# Fitting a nanobody to a ClpX-type ZB domain

The surface this nanobody covers is a patchwork of helices and loops, where acidic side chains lie among hydrophobic ones. It belongs to a ClpX-type ZB domain-containing protein from Actinomycetes.

Target sequence: MVTRHGKICSFCGEPGSKDLQLIGGLGAQVCVTCIDDFHAIVHDEEKRAEAKGTFPWETMSDAEVLATLPQIMASAEQNTAFAHEWVDLLRERNISWAEIGRTLGVSRQAAWERFARKGGDKSESA

Starting nanobody: EVQLLESGGGEVQPGGSLRLSCAASGFFILGSFMSWYRQAPGKQREWVSTIQGGDEKVYAESVKGRFTISRDNAKNTLYLQMSSLRAEDTAVYYCAKTYFGLGEGGLNYISWGQGTLVTVKP

Predicted structure:
């Protein structure tokens, strides 16, 4: 589970650091190396043509595919943690669980169950 | 321009050690999916080891415990420390960078170095 310890790049799994800046979006993070790679690929039609339209995992060994799974899970947890922070902001602004639920297309109780803080200090509120 | 320049190959006795280097230019190894491959005479190129984000390291079963992949981000250089070398490790070793591309069905592109020869004497 992603904690407040640190964030990783959602594209390569590398942790952010003073030597590798991350830039955030709607919960996802991208490192400057990935940005440079995407820029180069987007602007190099020969490279894109050579890529043959195959998926990256088609050339990965079973071991590599398996080793990537924890990074995929960490990225998913990172996004979930951001959603919780976003909902926390809404609650600080006095947006009700009913309104949050309505916005997400779920019931008040479902919104509360998903986003209310865990760890034994939970109480349902409107 | 992306370039990968391998070095450190040579002849070695069985049980010996070598350290291969791959100097990268045109991109940063920090944040890149980097691998070593090898190709023995008359055989297909085979995967040896990969280092990816967070220094996550993965090895082919045939080299696990004997080879160590690493990187020096300040020197932008990938390494393969090989020990307990055997005759079957004789091959041309290649450094590789894999791009994770997005597009209309996926994008898979690999940049290869020119290779460095490792020969383990009988």
């Amino acid at each position: 589970m992603v904690t407040r310890h640190g964030k990783i790049c959602s594209f390569c799994g590398e942790p952010g650091s003073k030597d590798l800046q991350l830039i955030g979006g709607l919960g996802a993070q991208v490192c400057v190396t990935c940005i440079d790679d995407f820029h180069a690929i987007v602007h190099d039609e020969e490279k894109r043509a050579e890529a043959k339209g195959t998926f990256p995992w088609e050339t990965m060994s079973d071991a590599e595919v398996l080793a990537t799974l924890p990074q995929i899970m960490a990225s998913a947890e990172q996004n979930t943690a951001f959603a919780h922070e976003w909902v926390d902001l809404l609650r600080e602004r006095n947006i009700s669980w009913a309104e949050i639920g309505r916005t997400l297309g779920v019931s008040r109780q479902a919104a509360w169950e998903r986003f209310a803080r865990k760890g034994g200090d939970k109480s349902e509120s409107a | 321009e992306v370039q990968l320049l391998e070095s450190g190959g040579g002849e070695v006795q069985p049980g010996g050690s070598l350290r291969l280097s791959c100097a990268a230019s045109g991109f940063f190894i920090l944040g890149s999916f980097m691998s070593w491959y090898r190709q023995a005479p008359g055989k297909q190129r085979e995967w040896v080891s990969t280092i990816q984000g967070g220094d996550e390291k993965v090895y082919a079963e045939s080299v696990k415990g004997r080879f160590t992949i690493s990187r020096d981000n300040a020197k932008n250089t990938l390494y393969l420390q090989m020990s307990s070398l055997r005759a079957e490790d004789t091959a041309v070793y290649y450094c590789a960078k894999t791009y994770f591309g997005l597009g209309e069905g996926g994008l898979n592109y690999i940049s290869w170095g020119q290779g460095t020869l490792v020969t383990v004497k009988p």

All structures and binding changes here are computed predictions, unconfirmed by measurement. Each design makes one or more swaps in the template, the best design so far. Numbering is sequential along each chain, with no antibody scheme, and CDR1 to CDR3 are the nanobody's binding loops.

## 1. G105→K + Y109→D

Q: In CDR3, G105 grazes target T54 and F55, while Y109 rests against target K47 and E50 and hydrogen-bonds to the latter. What does G105→K + Y109→D do?

A: The design is predicted to bind worse, with no reliable pose. Aspartate may sacrifice ring packing and repel target E50, but either swap could be responsible.

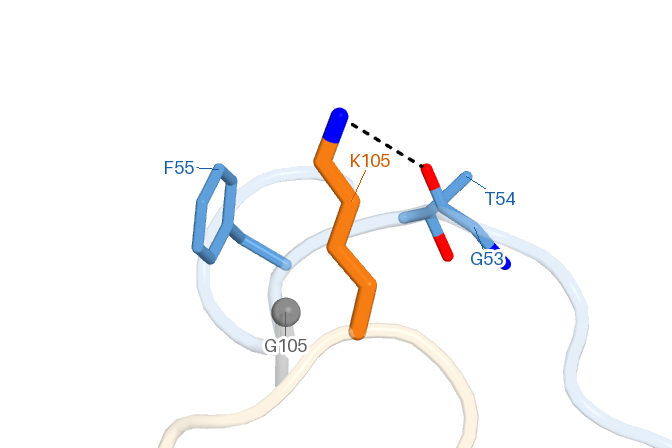
G105→K near target G53, T54 and F55, with the old residue gray, the new one orange and target residues blue. In every panel, a dashed line is a polar contact in that particular model; the text follows the consensus of the predictions, so the two can differ.

## 2. N108→Y

Q: N108 in CDR3 lies against target P56 and hydrogen-bonds to target T59. How does N108→Y fare?

A: It scores below the template. The binder's placement is uncertain, but a bulky ring may not fit where the small amide bonds.

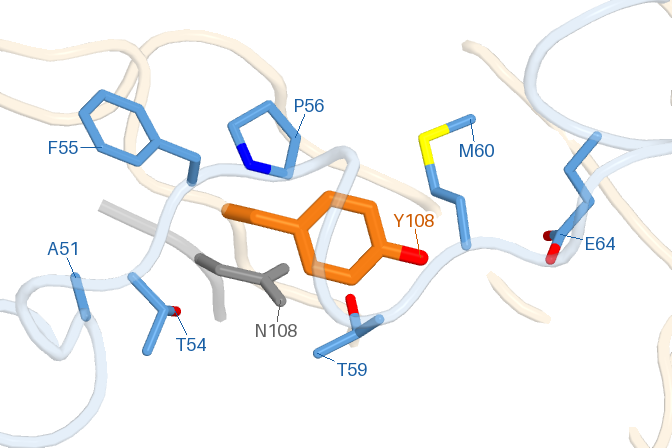
N108→Y beside target F55, P56 and T59.

## 3. F100→L + G105→S

Q: CDR3's F100 contacts target P56 and M60, and G105 brushes target T54 and F55. What comes of F100→L + G105→S?

A: The design scores about level with the template, which stays. L100 only skims target F11 and F38, and S105 keeps glycine's light contacts. Binder L102 and N108 gain packing on target F38 and F55 respectively, while binder Q52 loses its hydrogen bond to target Q71. Gains and losses may cancel.

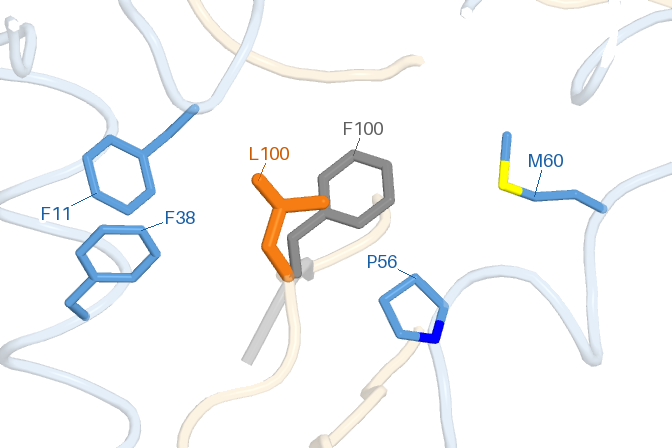
F100→L among target F11, F38, P56 and M60.

## 4. K97→Y

Q: K97 in CDR3 forms a salt bridge with target D37. What happens with K97→Y?

A: Predicted binding is worse, and no dependable pose emerges. A neutral ring cannot pair charges with aspartate, which is the likely cost.

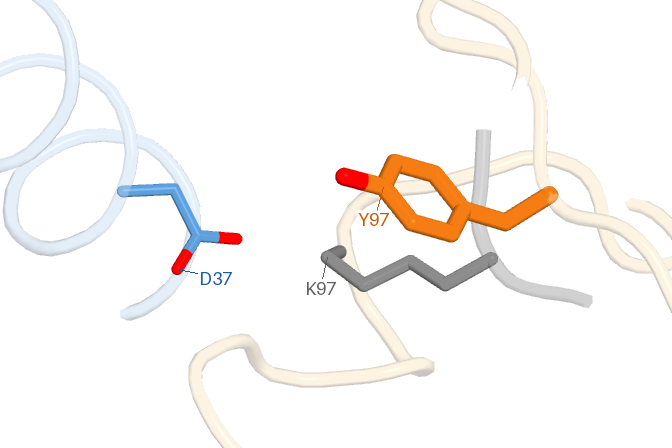
K97→Y next to target D37.

## 5. I110→H

Q: I110 in CDR3 makes only slight contact with target T59. How does I110→H compare?

A: It falls below the template and cannot be placed with confidence. The slight original contact does not explain this.

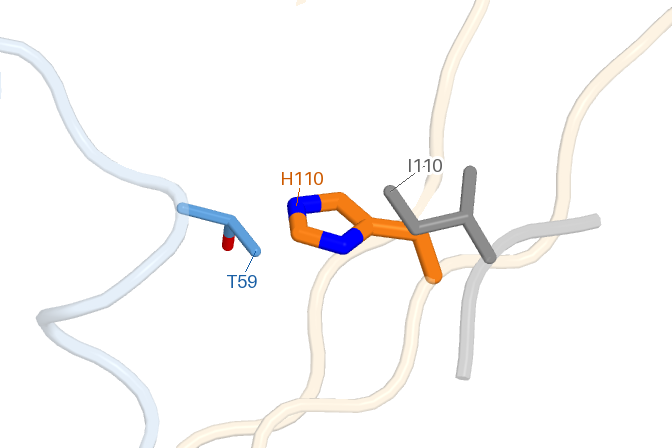
I110→H near target T59.

## 6. L107→E

Q: L107 in CDR3 nestles against target I41 and A51. What is the effect of L107→E?

A: This design is predicted to bind worse. Its pose is unresolved, but a carboxylate probably suits these nonpolar helix residues poorly.

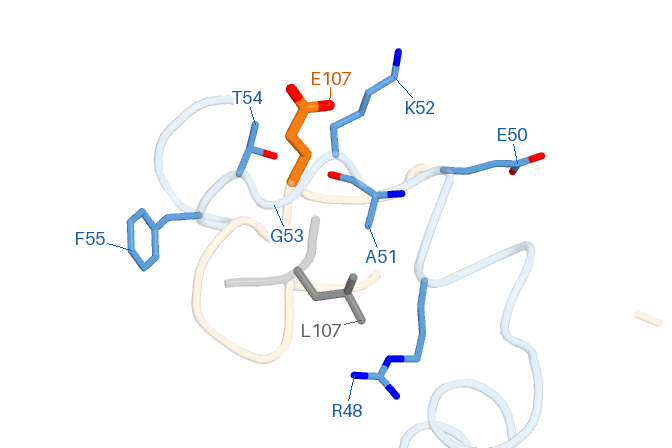
L107→E laid onto the template's pose, near target R48, E50 and A51.

## 7. G101→A + L107→E

Q: In CDR3, G101 has no lasting target contact, while L107 meets target I41 and A51. What about G101→A + L107→E?

A: The pair scores below the template, without a trustworthy pose. Glutamate does the same alone, so alanine evidently offers no rescue, and its own effect is unknown.

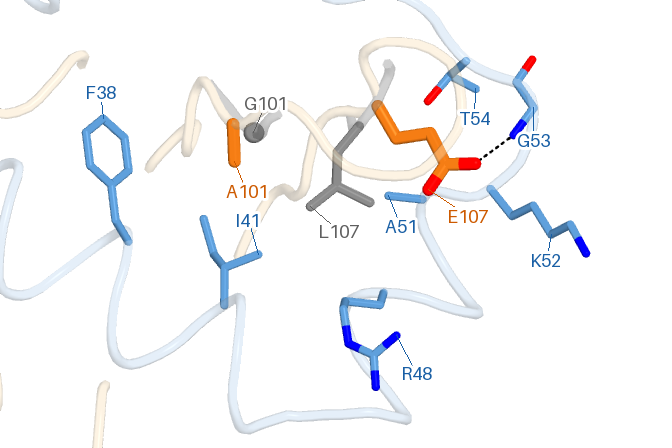
G101→A + L107→E with target F38, I41 and A51.

## 8. L107→K

Q: L107→K puts a positive charge in place of the leucine touching target I41 and A51. Where does it rank?

A: Below the template, again with an uncertain pose. Since both charges fare worse, the position probably needs a hydrophobic side chain.

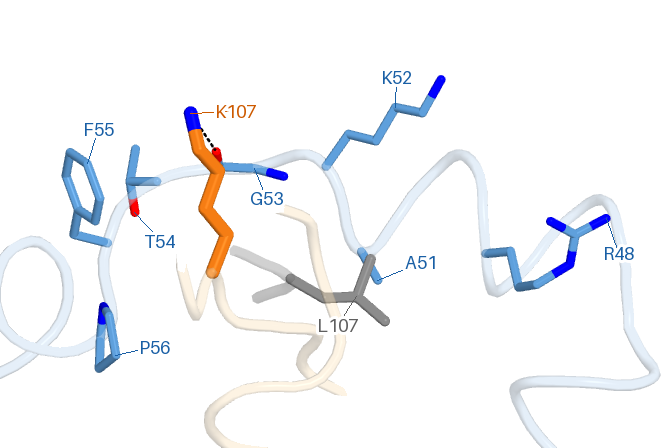
L107→K near target R48, A51 and K52.

## 9. T50→Y

Q: T50 in CDR2 touches target E64 and hydrogen-bonds to it. What follows from T50→Y?

A: The nanobody is predicted to bind worse, and its contacts cannot be assigned reliably. Tyrosine keeps a hydroxyl but holds it much farther out, perhaps crowding the site.

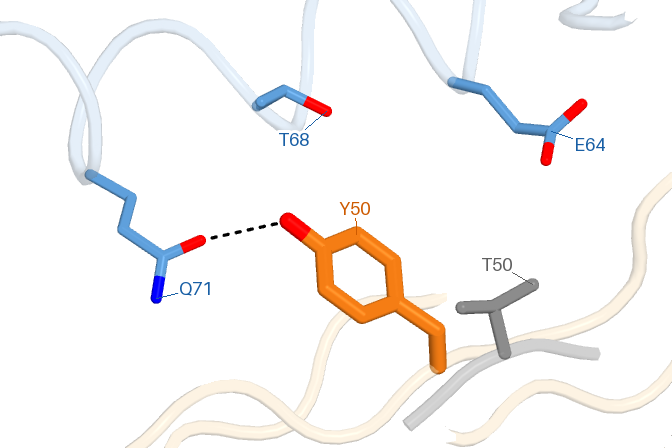
T50→Y with target E64, T68 and Q71.

## 10. F33→W

Q: F33 in CDR1 makes no consistent contact with the target. What does F33→W change?

A: The design scores above the template and replaces it. W33 hydrogen-bonds to the backbone of target C12 and packs against target C12, M60 and T68, although binder G53 loses its backbone bond to target Q71. The larger indole likely helps by spanning a gap and supplying an NH donor that phenylalanine lacks.

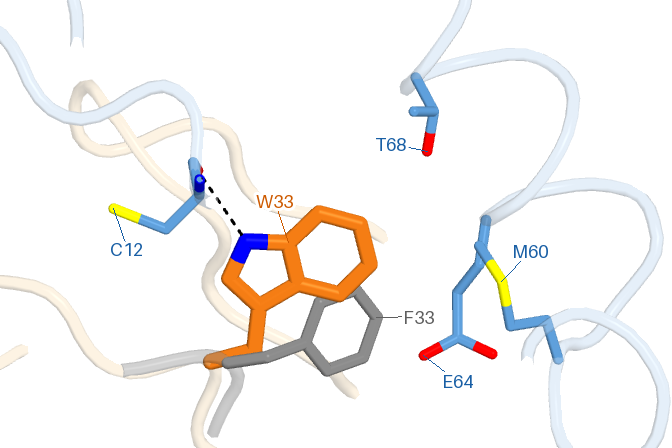
F33→W among target C12, M60, E64 and T68.

## 11. T50→H

Q: The template, now carrying W33, still has T50 touching and hydrogen-bonding to target E64. How does T50→H do?

A: It is predicted to bind worse. H50 keeps both interactions. Binder G53 regains its bond to target Q71, while binder G54 loses its backbone bond to target E14. Taken with the tyrosine result, this suggests that a ring here disturbs how CDR2 sits.

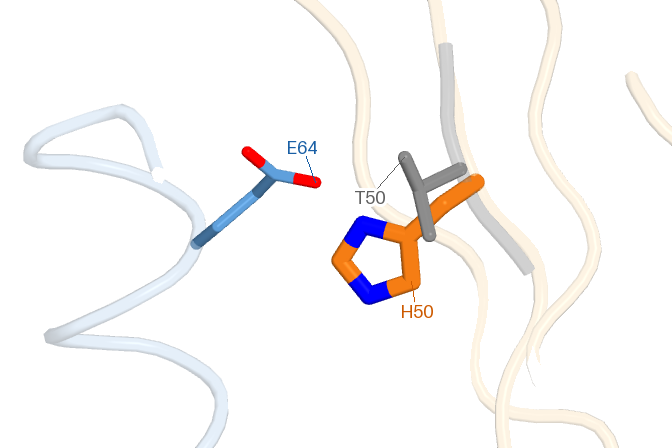
T50→H beside target E64.

## 12. F100→G

Q: In this template, F100 leans on target M60. What happens when F100→G removes the side chain?

A: The design is predicted to bind better and becomes the template. G100's backbone hydrogen-bonds to target D37, and binder L102 forms a backbone-to-backbone bond with target F11. Binder Q52 gains a bond to target T68 and binder Y99 reaches target K47, though binder L107 leaves target A51. Glycine's small size and flexibility may let CDR3 settle where its main chain can bond.

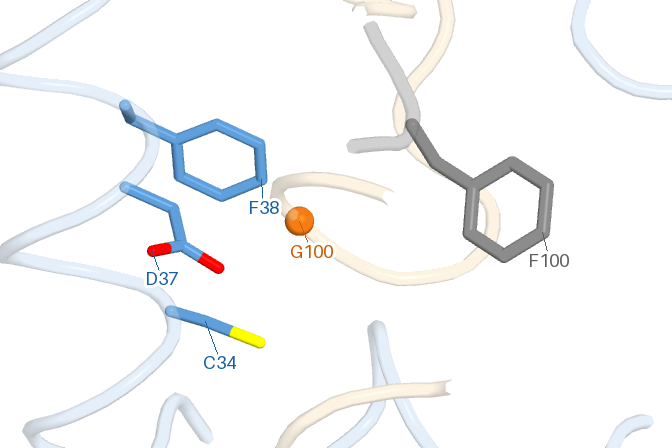
F100→G near target C34, D37 and F38, with the earlier binder laid onto the new pose.

## 13. L30→F + G100→L

Q: L30 in CDR1 lies against target E14, D19 and L20, with a backbone bond to target T33. G100's backbone bonds to target D37. How does L30→F + G100→L fare?

A: It scores far below the template. F30 retains leucine's contacts, while L100 touches target C12 and gives up the bond to target D37. Binder Q52 loses its bonds to target T68 and Q71, though binder G53 gains one to the latter. Restored bulk at position 100 may unseat CDR3, but the two swaps are not tested separately.

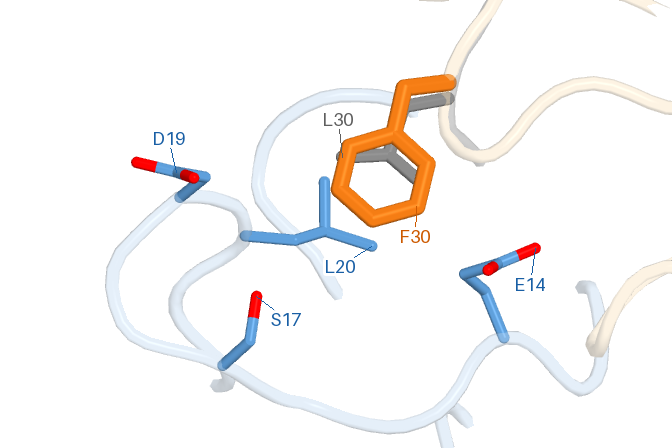
L30→F with target E14, S17, D19 and L20.

## 14. F28→A + T98→R

Q: F28 in CDR1 just reaches target T33, and T98 in CDR3 grazes target D37. What results from F28→A + T98→R?

A: Predicted binding is better, and both swaps enter the template. A28 remains marginal, while R98 hydrogen-bonds to both the backbone and side chain of target T59. Binder G53 recovers its bond to target Q71, and binder W33 and V58 lose packing on target T68 and E64 respectively. Arginine's reach and multiple donors offer a plausible reason, but alanine may also contribute.

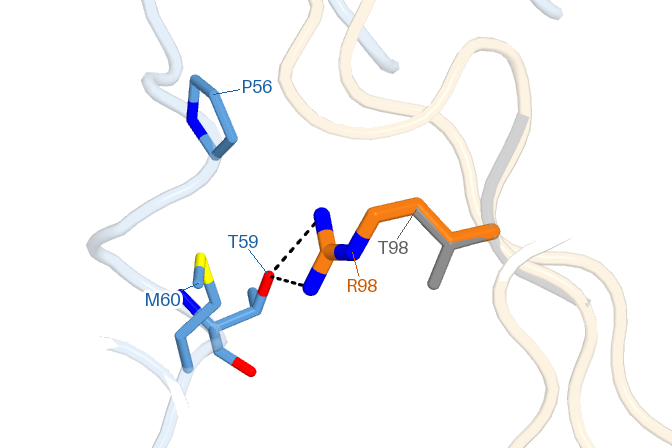
T98→R beside target P56, T59 and M60.

## 15. R98→Y + Y99→G

Q: R98 bonds to target T59, and its CDR3 neighbor Y99 covers target D37, I41 and K47. Where does R98→Y + Y99→G land?

A: It scores below the template. Y98 touches and hydrogen-bonds to target E64, while G99 hardly reaches target D37 and I41. Among other shifts, binder L102 loses its bond to target F11 and its contact with target M60. Gains elsewhere, such as binder L107 meeting target R48, apparently do not compensate. Neither swap can be blamed alone.

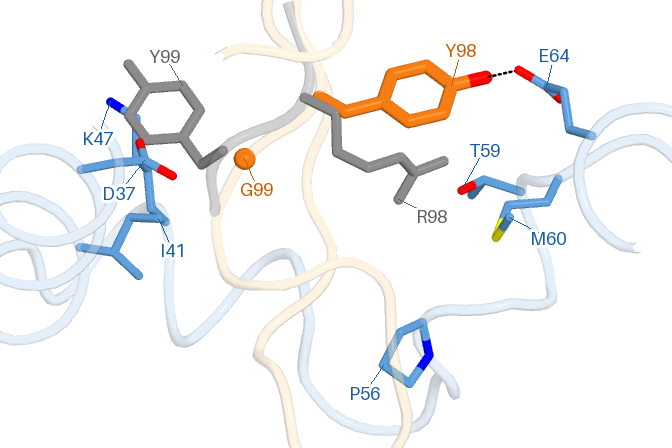
R98→Y + Y99→G with target D37, I41, K47, T59 and E64.

## 16. L30→T

Q: L30 sits against target loop residues E14, D19 and L20, its backbone bonded to target T33. What does L30→T do?

A: It is predicted to bind worse. T30 keeps these contacts except the one with target D19, and binder W33 regains contact with target T68. Shorter and more polar, threonine probably covers this loop less well.

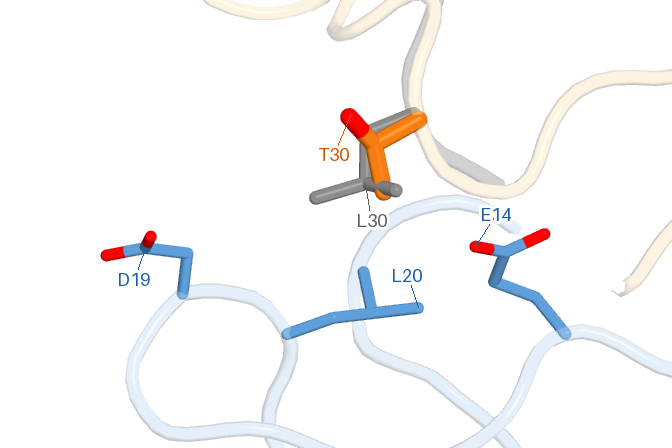
L30→T beside target E14, D19 and L20.

## What this target wants from a binder

The best overall is design 14, which carries F28→A + F33→W + T98→R + F100→G. It is predicted to bind far better than the start, with moderate confidence in the modelled interface.

Final nanobody: EVQLLESGGGEVQPGGSLRLSCAASGFAILGSWMSWYRQAPGKQREWVSTIQGGDEKVYAESVKGRFTISRDNAKNTLYLQMSSLRAEDTAVYYCAKRYGGLGEGGLNYISWGQGTLVTVKP

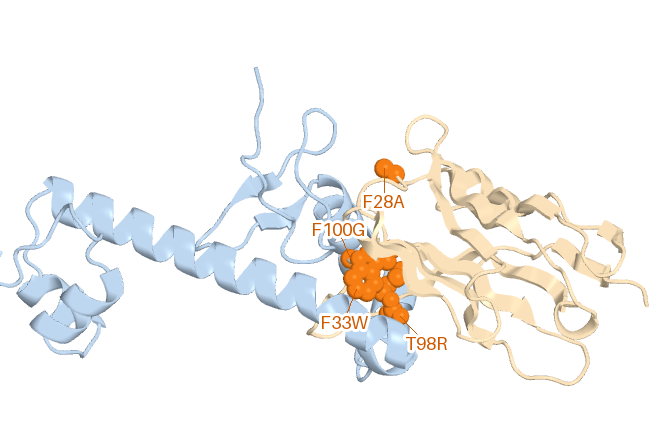
The final complex, with the target pale blue, the binder pale orange and side chains that differ from the start as orange spheres.

The predictions favor positive or hydrogen-bonding partners for the target's acids. Binder K97 and framework R71 pair with target D37 and E14 respectively, while the binder's small T50 and framework W47 bond to target E64.

For packing, they favor leucine at binder position 30 and tryptophan at 33, along with the binder's Y99, L107 and Y109 around target I41. In CDR3, glycine at 100 appears to allow close backbone bonding. A long donor at 98 reaches target T59, though its predicted benefit is seen only together with binder A28.

The predictions argue against a charge at binder position 107, a ring at 50, tyrosine at 97 or 108, histidine at 110 and threonine at 30. Paired swaps also suggest, less firmly, avoiding renewed bulk at 100 and the loss of the tyrosines at 99 and 109.